Side-chain changes in a minibinder modeled against an SseB N-terminal domain-containing protein

The site on this Actinocatenispora target, an SseB protein N-terminal domain-containing protein, posed a problem of mixed chemistry. Leucine, alanine and glycine residues lay close to serines and charged groups, so a binder had to cover nonpolar surface while accommodating its polar neighbors. All structures and binding effects described here were computed, and none was tested by experiment.

Target sequence: MADPNGFRDRIEAAVATGAPLTADDGVALLGHDDLSWLGGLAHRVRGARSGVVTTFVPTADPATLPGVTTWAYAAGQAPADRVAALLALRGQVVVPVRTDPDDLDHTASPAEMLKLFAVARLLLPADTVLGVDLATHPESTAQLLLDFGAADLLVPADGFDADHWAELIWDAGGTPVQRDEAYGTVRDFGPAHTQAERRAEPQSVFS

Starting sequence of the 69-residue binder: MSPDEILSAVFRALNDPEAIRDMDDDQVEEAARRLLSFATTFYDSGEIEVANEFEGKAAAVQEEYRRGR

Predicted complex (target, then binder):
């Protein structure tokens, strides 16, 4: 009833054991209407690879970074085409690029972005990092994508402010780590504070 | 609770109402806050049906927690 043909149970078992998903599984997942369930699966796989860490790197163009493979996606692409592309992508970091981000009628919506990233996390190799291109994804959605499988933020080099990105990652519950272009650690910002720790912190200077 | 445990608790709350009863006050507050941030993003994009689902999940998390107390 709640899981016709045992689809959810089979996918959950495959994720738990690290068994690869098929192209047919990918198509079914892209058509699946329970976004929160997809997010939960993607979050589990992300956690197995990256733990609580989210890296970020300033760049003018993610495609120029070593080990980064970019892939452009459009709103409403056929699920079979998306799956075929995702199963073929290889790289240390795979970075989906959202086409036509200023054309709100034709660009991928937040729900489509979240579903795409969750399914990408499930279909990509376990040791591949899923990155968010901040040039084509709004910050508010990029933050939510961290819950849906993403673990690396590729952020604008112009006006770069490391504390800004660290705060965004902390607000999502992660440990921010600034990386260099070769995936070396520049700065580890430390773990996110719990609610109790945030309440105990002193308010503003001189208050 | 560690940041990873908080993220896990949010996704458990979305997928397993029984897990809500094992949450403490901070976990419930965080789960609801995260679900409402999804709902806000969907409202802002005009994805009203999905937004309503996530808003409803946030309310359900809080209600189930309250009922279990």
């Amino acid at each position: 009833m709640a899981d016709p043909n045992g689809f959810r149970d089979r996918i959950e078992a495959a994720v738990a054991t690290g068994a690869p998903l098929t192209a047919d599984d990918g198509v079914a997942l892209l058509g699946h209407d329970d976004l929160s369930w997809l997010g939960g699966l993607a979050h589990r796989v992300r956690g197995a690879r990256s733990g609580v860490v989210t890296t970020f790197v300033p760049t003018a163009d993610p495609a120029t970074l070593p080990g980064v493979t970019t892939w452009a996606y459009a709103a409403g692409q056929a699920p079979a085409d998306r799956v075929a592309a995702l199963l073929a992508l290889r790289g240390q970091v795979v970075v989906p690029v959202r086409t036509d981000p200023d054309d709100l009628d034709h660009t991928a919506s937040p729900a489509e972005m979240l579903k795409l990233f969750a399914v990408a996390r499930l279909l990509l190799p376990a040791d591949t990092v899923l990155g968010v291109d901040l040039a084509t994804h709004p910050e508010s959605t990029a933050q939510l994508l961290l819950d849906f499988g993403a673990a690396d933020l590729l952020v604008p080099a112009d006006g770069f402010d490391a504390d800004h990105w660290a705060e965004l990652i902390w607000d999502a519950g992660g440990t921010p780590v600034q990386r260099d272009e070769a995936y070396g650690t520049v700065r580890d910002f430390g773990p996110a504070h719990t609610q109790a720790e945030r309440r105990a912190e002193p308010q503003s200077v001189f208050s | 609770m560690s940041p990873d445990e908080i993220l896990s608790a949010v996704f458990r709350a979305l997928n397993d109402p029984e897990a809500i009863r094992d949450m403490d006050d901070d976990q419930v507050e965080e789960a609801a806050r995260r679900l409402l941030s999804f709902a806000t993003t969907f409202y802002d994009s005009g994805e009203i049906e999905v937004a309503n689902e996530f808003e409803g999940k946030a309310a359900a998390v809080q209600e189930e927690y309250r009922r279990g107390r």

The binder met the target mainly through its first, third and fourth helices. Each step mutated the baseline, meaning the best design up to that point, and was compared with it.

In step 1, tyrosines in place of the binder's Phe11 and Phe54 gave much weaker computed binding. Phe11, in the first helix, had rested on target Gly39, Gly40, His43 and Phe148, and Phe54, in the fourth, on target Leu35 and Ser36. The variant could not be placed reliably on the target. An added hydroxyl may have been hard to accommodate, but the two mutations could not be judged separately. The starting design remained the baseline.

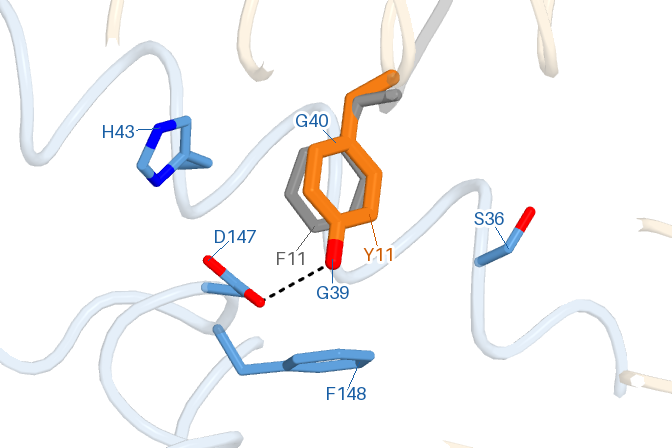
Tyrosine (orange) in place of binder Phe11 (gray), with target residues (blue) including Gly39, Gly40, His43 and Phe148. The close-ups each come from a single predicted structure, whose polar contacts are dashed; the text counts only contacts that most of the models share.

Following the introduction of isoleucine in place of Phe42 in step 2, the complex showed severely impaired predicted binding. From the binder's third helix, the ring had spanned target Leu35, Pro110, Ala111 and Leu114, whereas isoleucine reached only Leu114. A shorter, branched side chain apparently could not fill this patch, and a new salt bridge from binder Lys57 to target Asp34 did not compensate.

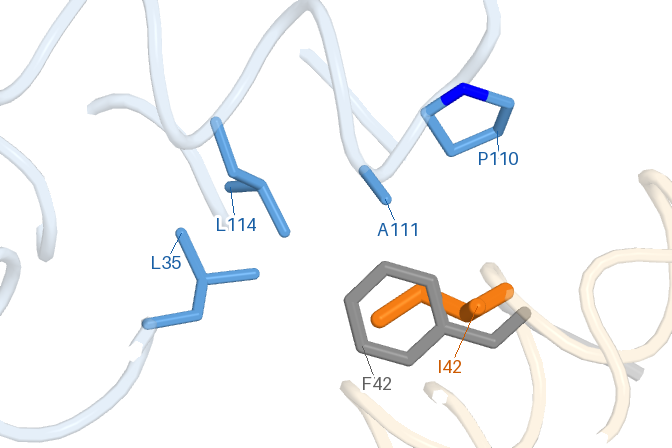
Isoleucine in place of binder Phe42, with target Leu35, Pro110, Ala111 and Leu114.

In the models for step 3, the variant with glutamate in place of Pro3 bound less favorably than the baseline. This proline, at the start of the binder's first helix, had lain against target Gly173 and Ala192. Glutamate kept the Gly173 contact and paired with target Arg198, but binder Glu29 lost its salt bridge to target Arg199. The new ion pair seemed a poor exchange for the compact ring.

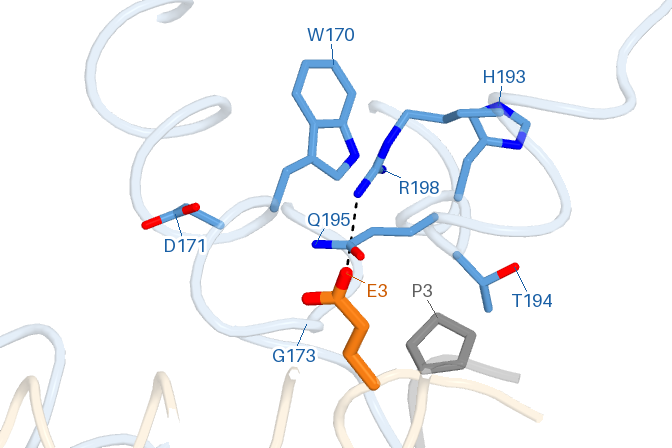
Glutamate in place of binder Pro3, with target residues including Gly173, Gln195 and Arg198.

For step 4, glutamine in place of Asp4 together with tryptophan in place of Phe54, the predicted outcome was a gain of affinity. Both kept their predecessors' partners: target Val52 for Gln4 in the first helix, and target Leu35 and Ser36 for Trp54. Binder Phe42 lost contact with Leu35. Removing a charge beside valine and enlarging an aromatic surface were both plausible benefits, but neither was isolated. Both mutations entered the baseline.

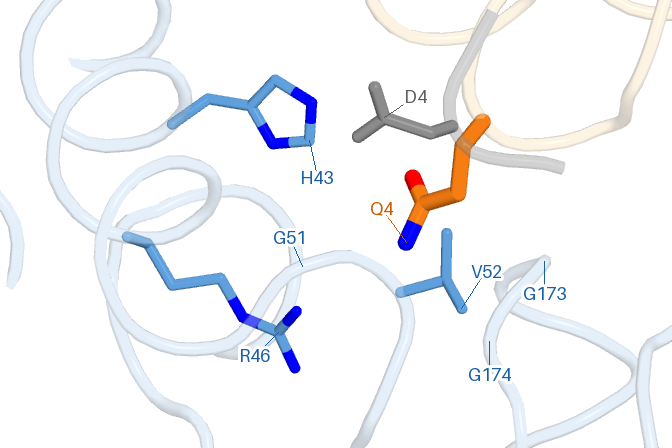
Glutamine in place of binder Asp4, with target residues including His43, Arg46 and Val52.

In step 5, tyrosine in place of the binder's Trp54 was predicted to bind more weakly than the baseline. It formed hydrogen bonds with target Ser36, including its backbone, but gave up the packing against Leu35 and Ser36. Nonpolar coverage appeared to be worth more here than hydrogen bonds that water could also supply. Trp54 was retained.

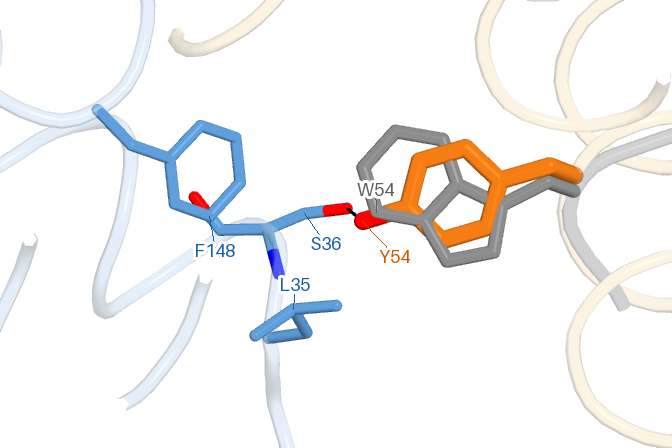
Tyrosine in place of binder Trp54, with target Leu35, Ser36 and Phe148.

With valine in place of Glu47 in step 6, predicted affinity was severely compromised. From the loop after the binder's third helix, glutamate had nestled against target Ser109 and Ala111, hydrogen bonding to the serine and to the alanine backbone. Valine, short and unable to make such bonds with its side chain, only grazed target Pro110. This suggested that Glu47 was a polar anchor.

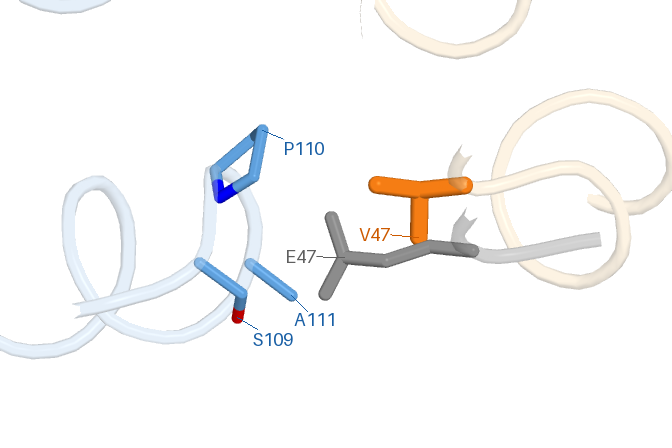
Valine in place of binder Glu47, with target Ser109, Pro110 and Ala111.

In step 7, threonine in place of Asp24 gave tighter computed binding. Neither residue, in a binder loop, made lasting contact with the target. Elsewhere, the backbone of binder Met1 gained a hydrogen bond to target Glu197, and binder Ile6 settled against target Gly173 and Ala192. Binder Asp26 lost its salt bridge to target Arg199, and binder Arg34 its packing on target Ala172. The benefit was presumably indirect, perhaps through a shift in how the binder sat. Thr24 was carried forward.

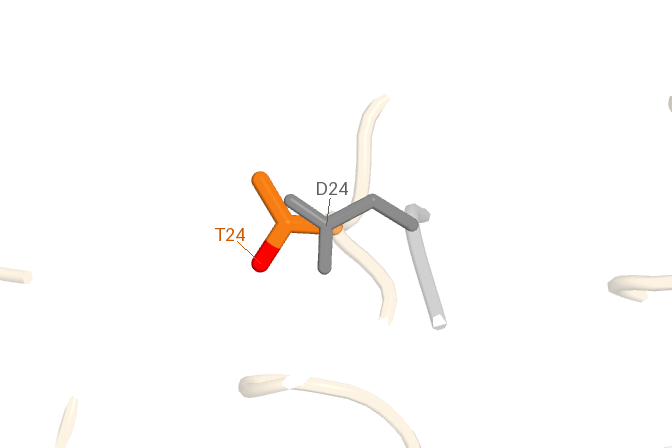
Threonine in place of binder Asp24, with no target residue near enough to be drawn.

Following the introduction of aspartate in place of Glu30 in step 8, the modeled complex showed impaired binding. Glutamate had reached from the binder's third helix to target Thr194, while aspartate, with the same charge but one methylene fewer, found no stable partner. The Met1 hydrogen bond also disappeared, as did the contacts of binder Ile6 with target His193 and Thr194. Reach therefore seemed to matter.

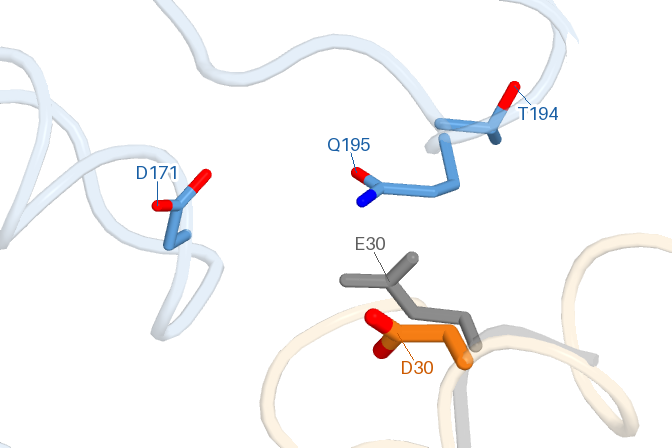
Aspartate in place of binder Glu30, with target Asp171, Thr194 and Gln195.

In the models for step 9, the variant with tyrosine in place of Phe38 bound about as favorably as the baseline. The ring, in the binder's third helix, still lay against target Leu114, Leu144, Asp147 and Phe148, and its hydroxyl bonded to Asp147. That bond may only have repaid the cost of removing water from the hydroxyl. Binder Trp54 also lost contact with Phe148. The baseline kept Phe38.

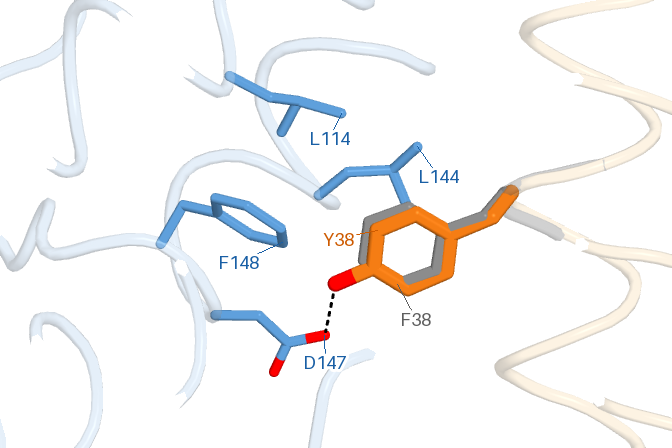
Tyrosine in place of binder Phe38, with target Leu114, Leu144, Asp147 and Phe148.

For step 10, asparagine in place of Pro3, the predicted outcome was a loss of affinity. In this baseline the binder's proline lay against target Val52 and Pro191. Asparagine merely brushed target Gly173 and Ala192, and binder Met1 lost its hold on target Thr194 and Glu197. As with glutamate, a flexible polar residue seemed unable to reproduce proline's rigid, nonpolar fit.

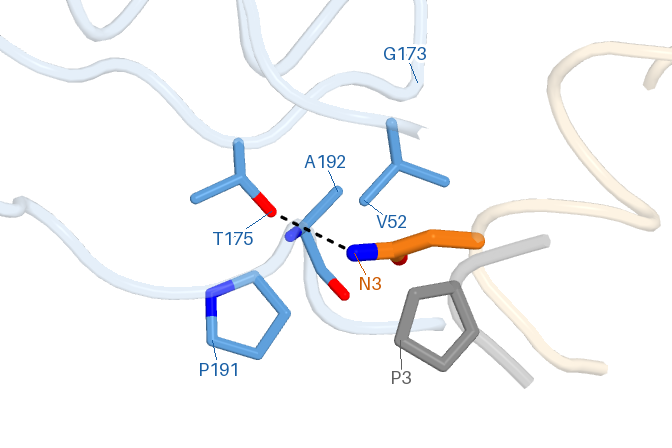
Asparagine in place of binder Pro3, with target residues including Val52, Gly173, Pro191 and Ala192.

In step 11, asparagine in place of Pro3 combined with tyrosine in place of Phe38 was predicted to bind far more weakly than the baseline. Binder Tyr38 again bonded to target Asp147, while Asn3 again sat loosely and the Met1 contacts were lost. The pair fared worse than either mutation alone, which the contacts did not clearly explain.

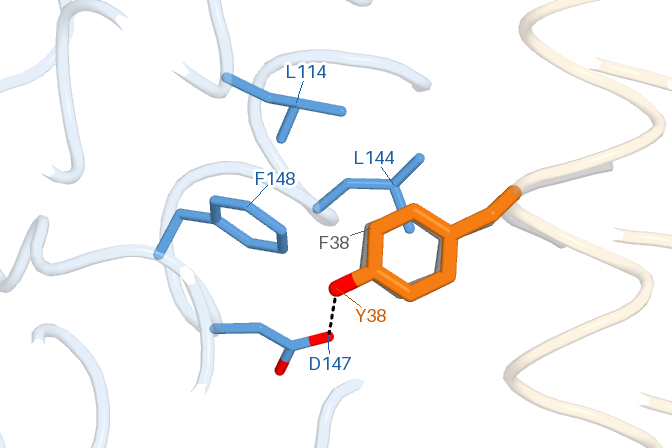
Tyrosine in place of binder Phe38, shown with target Leu114, Leu144, Asp147 and Phe148.

With aspartate in place of Glu30 and glutamine in place of Ser37 in step 12, predicted affinity was compromised. Binder Asp30 lost target Thr194 and only skimmed Gln195. In the same helix, Ser37 had scarcely met target Leu144, and the longer glutamine added only glancing contacts with target Gln143 and Asp171. The result resembled that of Asp30 alone, so glutamine offered no evident rescue.

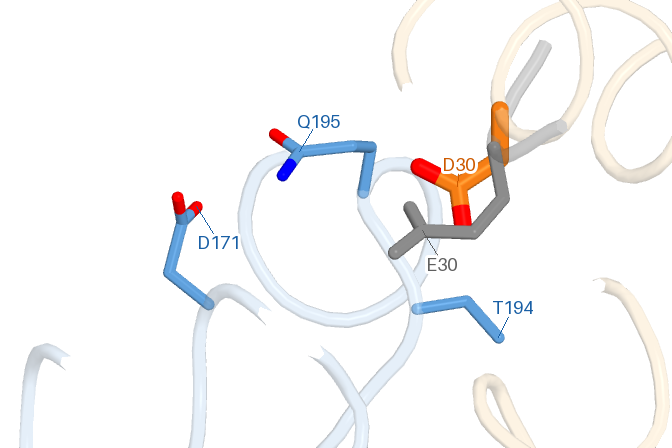
Aspartate in place of binder Glu30, shown with target Asp171, Thr194 and Gln195.

In step 13, methionine in place of Glu30 gave weaker computed binding. Although similar in length to glutamate, it held neither target Thr194 nor any other partner, and binder Met1 again lost its hydrogen bond. Together with the aspartate result, this suggested that both length and a polar tip mattered, although the contacts did not show what the carboxylate contributed.

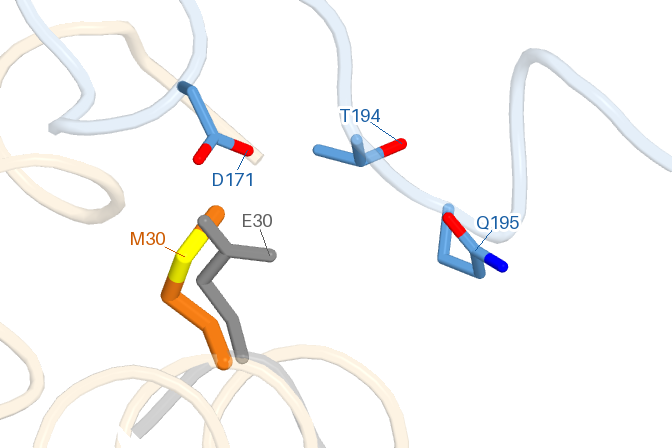
Methionine in place of binder Glu30, with target Asp171, Thr194 and Gln195.

Following the introduction of isoleucine in place of Phe42 in step 14, now on the updated baseline, the complex again showed severely impaired predicted binding. The binder's ring had covered target Pro110, Ala111 and Leu114, whereas isoleucine made only faint contact with Pro110 and Leu114. The same result in two backgrounds implied that hydrophobicity was insufficient without the ring's size and shape.

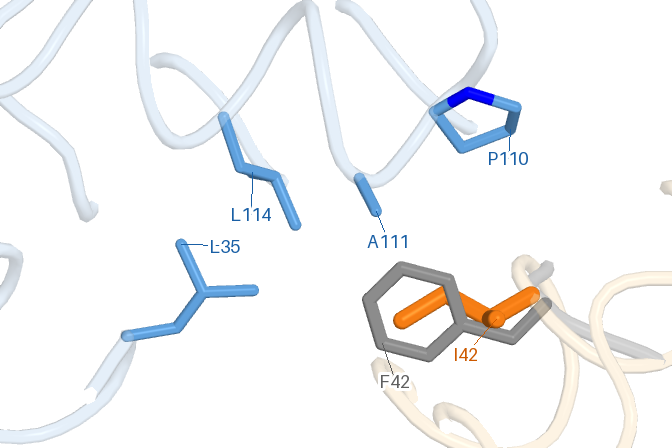
Isoleucine in place of binder Phe42, shown with target Leu35, Pro110, Ala111 and Leu114.

In the models for step 15, the variant with histidine in place of the binder's Glu47 bound less favorably than the baseline. Histidine sat loosely by target Ser109 and Pro110 and kept none of glutamate's hydrogen bonds. The penalty was smaller than with valine, but polarity alone apparently could not replace a well-placed carboxylate.

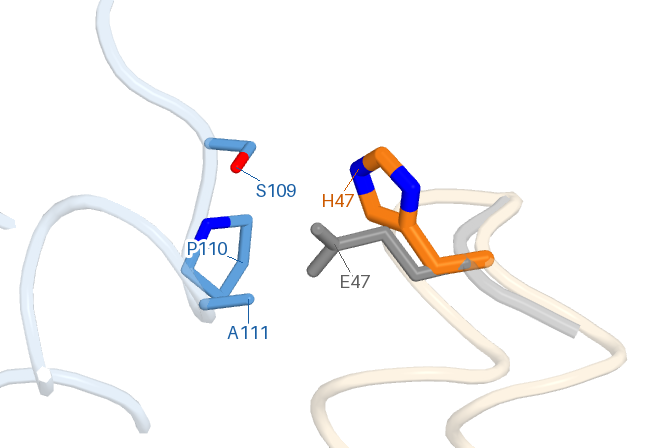
Histidine in place of binder Glu47, with target Ser109, Pro110 and Ala111.

For step 16, tyrosine in place of Phe11 together with arginine in place of Lys57, the predicted outcome was a large loss of affinity. Binder Phe11 had been surrounded by target Ser36, Gly39, Gly40, His43, Asp147 and Phe148, of which tyrosine kept only Gly40. In the fourth helix, Lys57 had only brushed Ser36, whereas arginine hydrogen bonded to it and paired with target Asp34. The lost packing pointed to Tyr11, perhaps because the glycine-lined surface left no room for a hydroxyl, but that mutation was never tried alone.

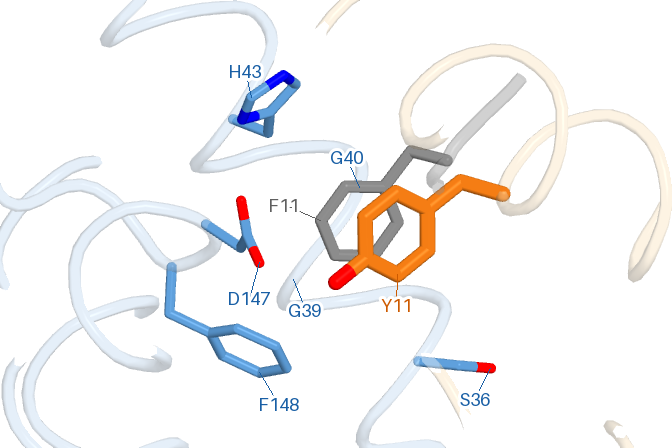
Tyrosine in place of binder Phe11, with target Ser36, Gly39, Gly40, His43, Asp147 and Phe148.

In step 17, tyrosine in place of Phe38 combined with glycine in place of Ser45 was predicted to bind more weakly than the baseline. Binder Tyr38 kept its nonpolar partners and bonded to target Asp147, while glycine largely gave up the serine's contact with target Pro110. Since Tyr38 alone had been neutral, the likelier cause was glycine, which removed a side chain and tends to loosen helices, although a joint effect remained possible.

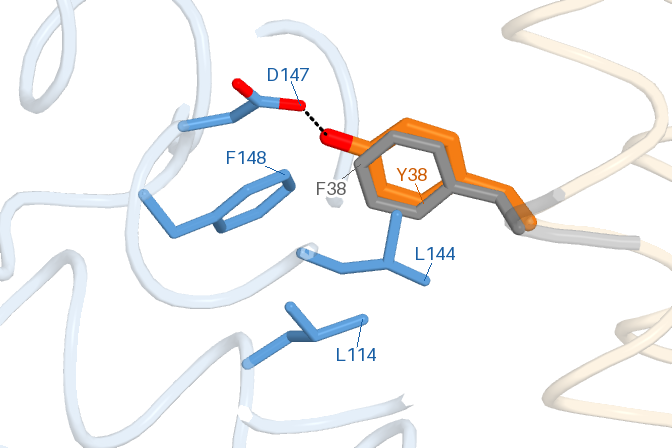
Tyrosine in place of binder Phe38, alongside target Leu114, Leu144, Asp147 and Phe148.

The best design overall was that of step 7, carrying Gln4, Thr24 and Trp54. It was predicted to bind far better than the starting design, and its interface was modeled with confidence.

Final binder sequence: MSPQEILSAVFRALNDPEAIRDMTDDQVEEAARRLLSFATTFYDSGEIEVANEWEGKAAAVQEEYRRGR

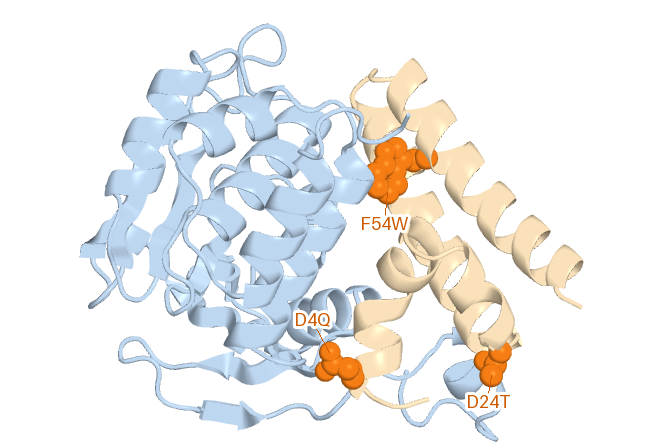
The whole final complex, with the target in pale blue, the binder in pale orange and the side chains that differ from the start as orange spheres.

For this target, the predictions favored an aromatic core on the binder: Phe11 over target Gly39, Gly40 and His43, Phe38 among target Leu114, Leu144 and Phe148, Phe42 on target Pro110, Ala111 and Leu114, and Trp54 beside target Leu35 and Ser36. Around this core they favored binder Glu47 bonded to target Ser109 and Ala111, Glu30 reaching target Thr194, a rigid Pro3 and probably Ser45. Gln4 was favored in combination with Trp54, and Thr24 apparently acted from outside the interface. Binder Glu29 and Arg34 formed salt bridges to target Arg199 and Asp147 but were never varied.

The predictions argued against a smaller branched residue at binder position 42, valine or histidine at 47, aspartate or methionine at 30, polar residues at 3, and tyrosine at 54 and probably at 11. Tyrosine at 38 was tolerated alone but brought no gain. Throughout, new hydrogen bonds and salt bridges did not improve predicted binding when they came at the expense of close packing.